# Reading a nanobody interface, mutation by mutation

The target, from the Dictyostelium discoideum PH domain-containing protein DDB_G0287875: SKGKSGWLLRKRPGRYDKLYSVSKADKYLRLYENEDTDNDPLYELSLENSIIELKQDLHLQLTLGNSERYIFTHESESEIVSWAQELQATMN

The starting binder, a 119-residue nanobody: AVQLQASGGGFVQPGGSLRLSCAASGFTFEYYQMGWFRQAPGKEREFVSWIDSYGRDADYADSVKGRFTISRDNSKNTVYLQMNSLRAEDTATYYCARYENRDDAWDIWGQGTQVTVSS

Predicted complex (target, then binder):
Amino acid sequence: SKGKSGWLLRKRPGRYDKLYSVSKADKYLRLYENEDTDNDPLYELSLENSIIELKQDLHLQLTLGNSERYIFTHESESEIVSWAQELQATMN
Amino acid sequence: AVQLQASGGGFVQPGGSLRLSCAASGFTFEYYQMGWFRQAPGKEREFVSWIDSYGRDADYADSVKGRFTISRDNSKNTVYLQMNSLRAEDTATYYCARYENRDDAWDIWGQGTQVTVSS
């Protein structure tokens, strides 16, 4: 995979945070406050030993090797499906 | 059984401090985001604080920001609320709760512990 970048909605109780998300071949998912990726990411999530599941309600559940869970979605069905495929390909 | 048991409440003078604990059992604690809520007599239950599943991120109601700190110890299946600079308006029953992402809901609640701030 050559990677993917774009906006994702990260689920919190009662709301979503909009985060600019970047996946690269180094097997990290980086979450930024905005599109200026020269700044440090808010989160740097190792995909090593992770599990990714796209649920029926089009929420993407990422469970990291340390058991942390992150839930993402997108307004576009095709976009969240594309993210699921990209992250799964990166972890393989 | 799935349970949350809050403790550590008590009587304290204004300006004092208390630390609440919430012990979890019957589920895989580190998978779940956790929160604290409070309810004073005659008022609706209100959000106090939230912490994500690993303790990387936390949020607070404006009324407690800077005075209260939420934390968790996943090895002890426990979430904490450190309450400093307590005021009379902090008097309430405090409840811990588990957040279920799939339902966007706080689905398991503790019994609560009473905090009374009075001179």

The site lies mostly on target strands. It offers basic side chains (R10, K11, R12, R15, R69), acidic E68, and packing surfaces such as Y43, I71 and the loop residue P13. Numbering is sequential along each chain, with no antibody scheme.

Every structure and outcome here is computed, not measured. Each round mutates the best binder so far, the working design, and is compared with it.

## Round 1: Y31→W + Q33→W

Do two tryptophans in CDR1 improve binding to the target?

Result: No, the prediction is a regression. Binder Y31 originally rests against target S67 and R69, while Q33 grazes target K11, R12 and P13. The variant cannot be placed reliably. Crowding is plausible, but the pair does not tell us which mutation matters.

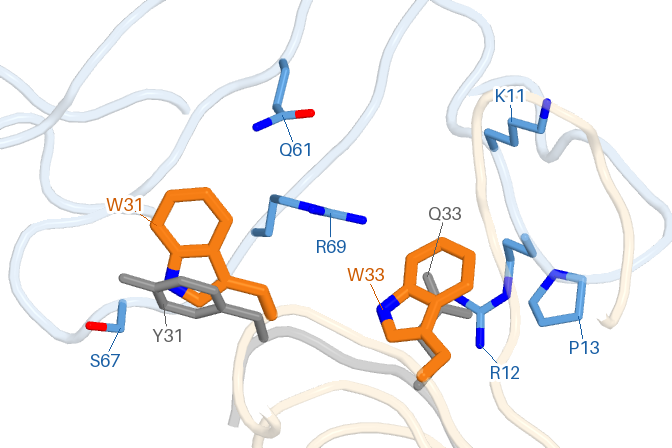
Y31→W + Q33→W, with old side chains gray, new ones orange, and target K11, R12, P13, Q61, S67 and R69 blue. In every panel, a dashed line is a polar contact in that particular model; the discussion ignores those that don't recur across predictions.

## Round 2: Y31→W

Is binding lower or higher after Y31→W alone?

Result: Lower, by prediction. Tyrosine's fit against target S67 and R69 gives way to an uncertain pose, perhaps because the larger ring lacks room. The starting binder remains the working design.

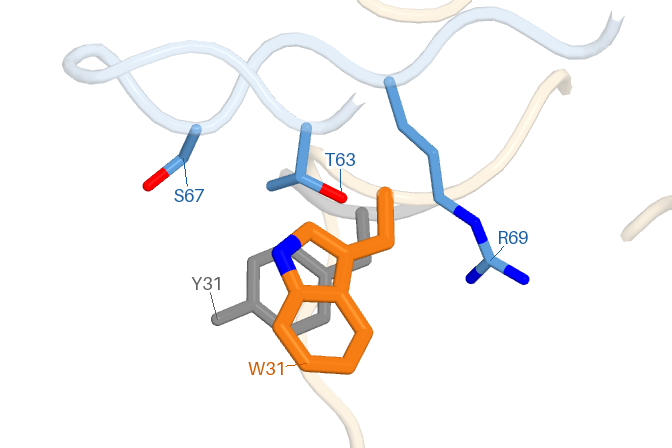
Y31→W beside target T63, S67 and R69.

## Round 3: D59→Y

Does D59→Y in CDR2 strengthen or weaken the complex?

Result: It weakens the modelled complex. The aspartate forms salt bridges with target R12 and R15, which neutral tyrosine cannot replace. That likely explains the loss, though the variant gives no dependable structure to inspect.

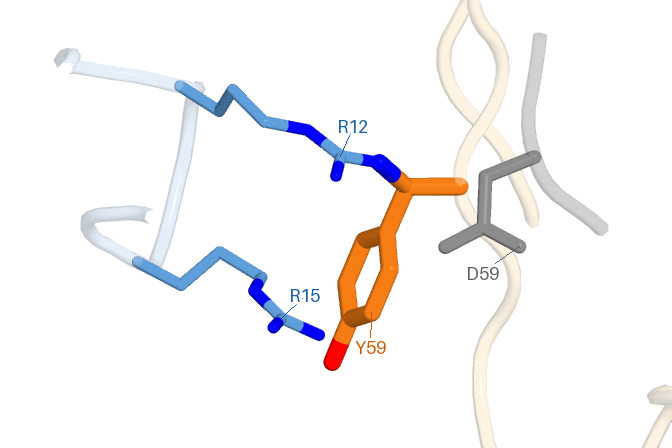
D59→Y beside target R12 and R15.

## Round 4: E30→S + Y31→S

Would two serines in CDR1 hurt how this binder sticks?

Result: No, they are predicted to help greatly, and both join the working design. Where E30 only brushes target S67, S30 hydrogen-bonds to the backbone of target N66. S31 trades tyrosine's packing for a hydrogen bond to the backbone of target S67.

Binder Q33, D52 and R56 also gain hydrogen bonds, to target K11, Y43 and L42 respectively. Small polar side chains may let the whole face settle better, though neither serine is tested alone.

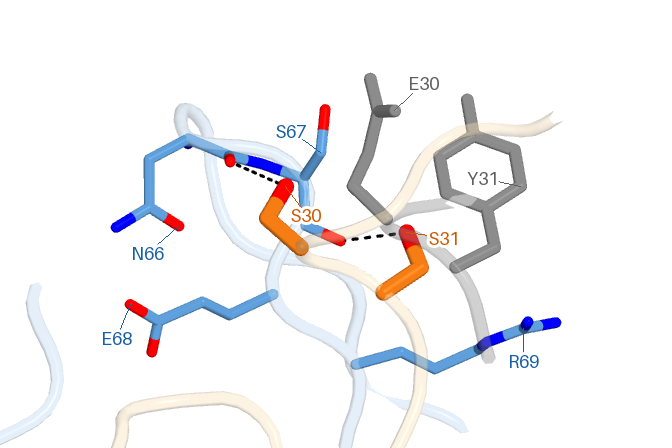
E30→S + Y31→S beside target N66, S67, E68 and R69.

## Round 5: T28→N + W106→L

Is T28→N in CDR1 with W106→L in CDR3 an improvement?

Result: No, a large predicted regression. Beforehand, T28 hardly reaches target S67 and W106 lies against target P13; afterwards there is no trustworthy pose. Aromatic rings pack well against proline, so losing the ring is a reasonable suspect, but an unproven one.

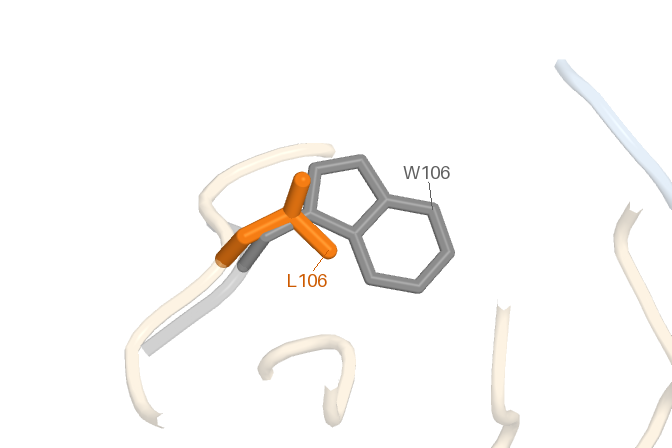
W106→L, with the old binder overlaid on the new pose and no target residue near enough to draw.

## Round 6: Y99→E + N101→I

Is binding lower or higher after these two CDR3 mutations?

Result: Much lower in the prediction. Y99 leans on target R12 and P13 and hydrogen-bonds to that arginine's backbone, while N101 meets target I71. The variant's contacts are uncertain. Glutamate may be a poor substitute for a ring even near basic residues, although isoleucine could share the blame.

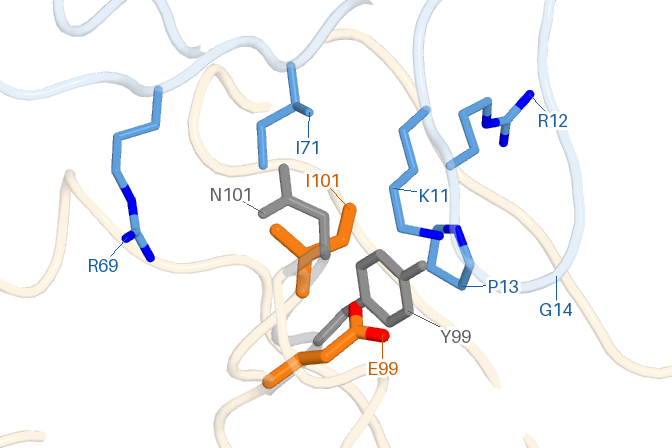
Y99→E + N101→I beside target K11, R12, P13, G14, R69 and I71.

## Round 7: S31→Q + W106→V

Does this pairing of CDR1 and CDR3 mutations strengthen or weaken the complex?

Result: It is expected to weaken it sharply. The mutations replace the serine bonded to target S67 and the ring against target P13, and no reliable arrangement emerges. Glutamine may be too long, valine too small, or both.

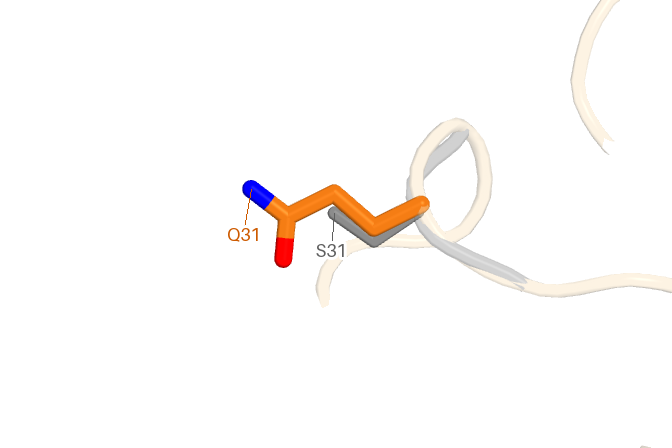
S31→Q, with the old binder overlaid on the new pose and no target residue near enough to draw.

## Round 8: A58→I + N101→W + W106→F

Would this CDR2 mutation and two in CDR3 hurt binding?

Result: No, they are predicted to help substantially, and all three are carried forward. N101 touches only target I71, whereas W101 spreads across target K55, H59 and I71. F106 keeps a ring against target P13, and binder position 58 makes no steady contact before or after.

Binder D52 gains a salt bridge to target R10, although the hydrogen bonds that binder S30, D52 and R56 acquire in round 4 disappear. Tryptophan's broad surface is an attractive explanation, but its contribution is not isolated.

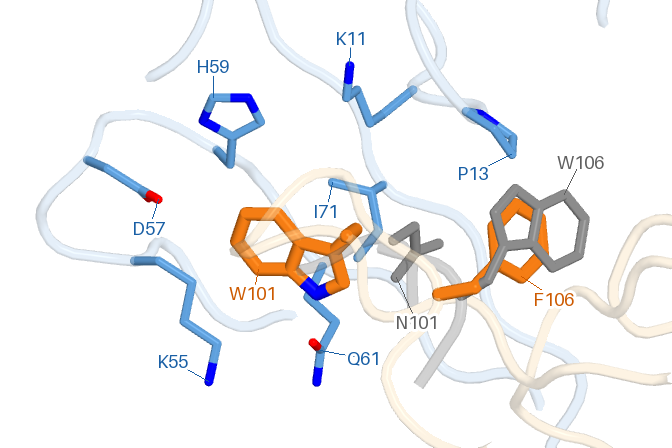
N101→W + W106→F among target residues including P13, K55, H59, Q61 and I71.

## Round 9: S31→R + Y54→T

Does S31→R in CDR1 with Y54→T in CDR2 improve binding?

Result: No, predicted binding falls steeply. R31 still contacts target R69 but brings positive charges together, and serine's hydrogen bond to target S67 is gone. Binder R102 also ends up near target R69. T54 lies against target E68 and Y70, where tyrosine meets target N66 and E68. Repulsion probably contributes, though threonine's share is unknown.

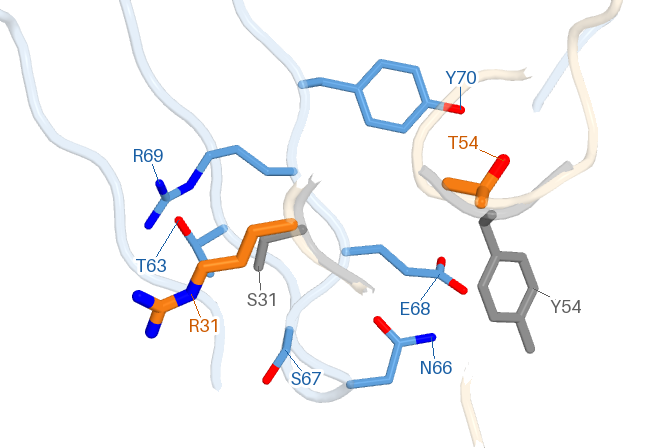
S31→R + Y54→T beside target T63, N66, S67, E68, R69 and Y70.

## Round 10: Y54→E

Is binding lower or higher with glutamate at this CDR2 position?

Result: Lower, as computed. E54 loses tyrosine's contact with target N66 and stays against target E68, while binder R56 loses its salt bridge to that same glutamate. An extra acid seems unwelcome here, despite new hydrogen bonds from CDR1.

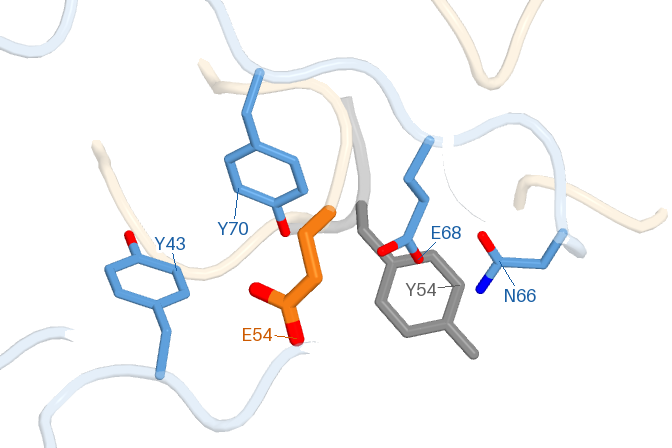
Y54→E beside target Y43, N66, E68 and Y70.

## Round 11: W50→D + Y54→S

Does replacing two CDR2 aromatics strengthen or weaken the complex?

Result: It strengthens the predicted complex, and both mutations enter the working design. W50 simply rests against target R12 and P13; D50 keeps the proline contact and forms a salt bridge with the arginine. S54 gives up tyrosine's packing and only skims target Y43, E68 and Y70.

Binder Q33 also gains a hydrogen bond to target R12. Charge pairing plausibly drives the gain, but the two mutations share the credit.

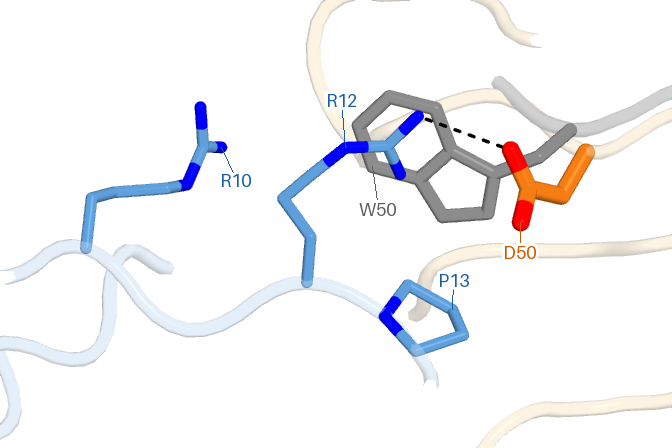
W50→D beside target R10, R12 and P13.

## Round 12: I58→Y

Would I58→Y in CDR2 hurt how the binder sticks?

Result: No, the prediction shows no real effect, so I58 stays. Either side chain scarcely reaches target R12, suggesting a peripheral position. Next door, binder D57 swaps a salt bridge with target R10 for one with R15.

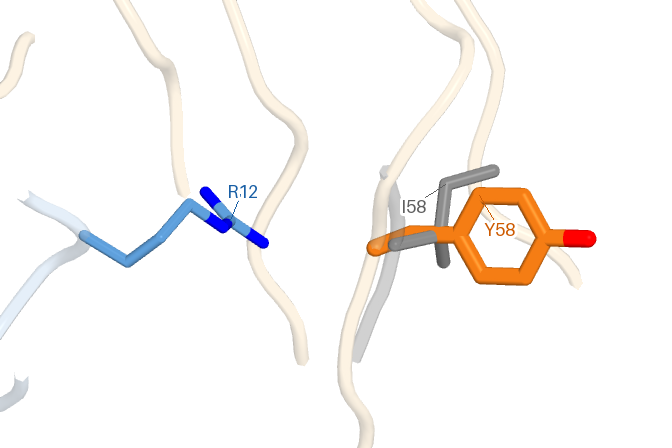
I58→Y beside target R12.

## Round 13: D52→Q

Does D52→Q in CDR2 represent an improvement?

Result: No, a large computed regression. D52 sits against target R10 and R12, forming a salt bridge with the former and a hydrogen bond with target Y43. Longer, neutral glutamine keeps only the packing against R10, and binder Q33 loses its bond to the backbone of target K11. Aspartate's charge, its short reach, or both appear important.

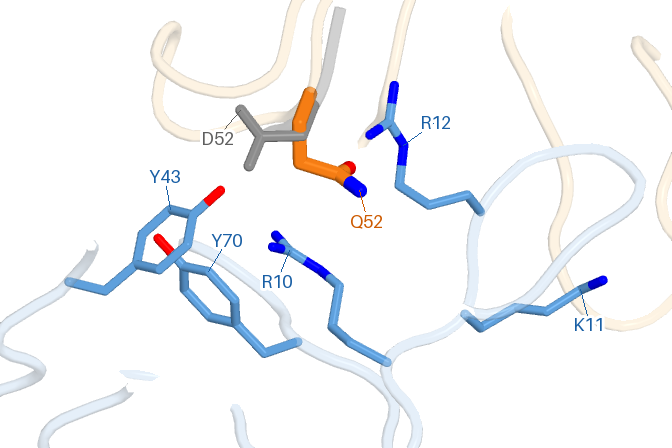
D52→Q beside target R10, K11, R12, Y43 and Y70.

## Round 14: D50→W + D52→N

Is binding lower or higher after replacing both of these CDR2 aspartates?

Result: Far lower, by prediction. W50 returns to packing against target R12 and P13, and N52 hydrogen-bonds to target E68, so both positions lose their salt bridges. The pose shifts, and binder S31 loses its hold on target S67 and R69. Asparagine is about aspartate's size, which points toward charge, although the accompanying tryptophan clouds the comparison.

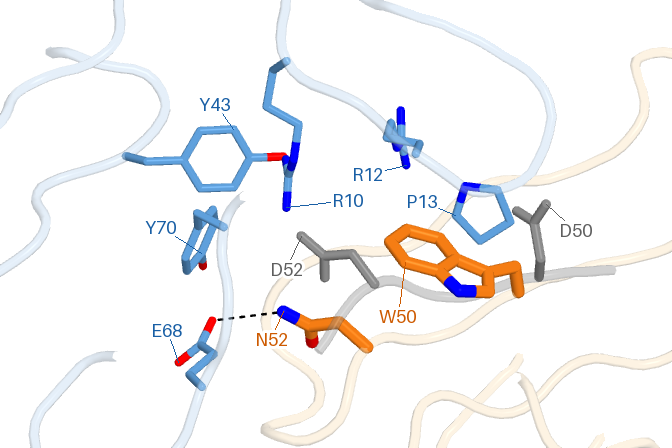
D50→W + D52→N beside target R10, R12, P13, Y43, E68 and Y70.

## What does this target want?

The best design overall comes from round 11 and is predicted to bind far better than the start. It carries E30→S + Y31→S + W50→D + Y54→S + A58→I + N101→W + W106→F.

Its sequence: AVQLQASGGGFVQPGGSLRLSCAASGFTFSSYQMGWFRQAPGKEREFVSDIDSSGRDIDYADSVKGRFTISRDNSKNTVYLQMNSLRAEDTATYYCARYEWRDDAFDIWGQGTQVTVSS

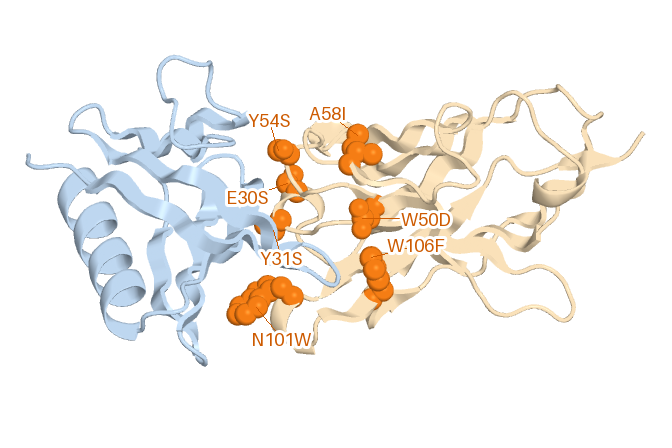
The final complex, with the target pale blue, the binder pale orange, and side chains that differ from the start as orange spheres.

The predictions favor aspartates facing the target's basic stretch. Binder D50, D52, D57 and D59 engage the cluster of target R10, R12 and R15, while binder D104 pairs with target K11. Single mutations support D52 and D59 most directly.

They also favor aromatics in CDR3, with Y99 and F106 against target P13 and W101 across target K55, H59 and I71. In CDR1 they favor small polar residues at 30 and 31, near target S67, with Q33 supplying hydrogen bonds to target K11 and R12. These preferences rest mostly on combined mutations. Binder position 58 appears more forgiving.

The predictions disfavor bulk or positive charge at binder position 31, glutamate at 54, neutral replacements for D52 or D59, and combinations that strip a ring from position 99 or 106.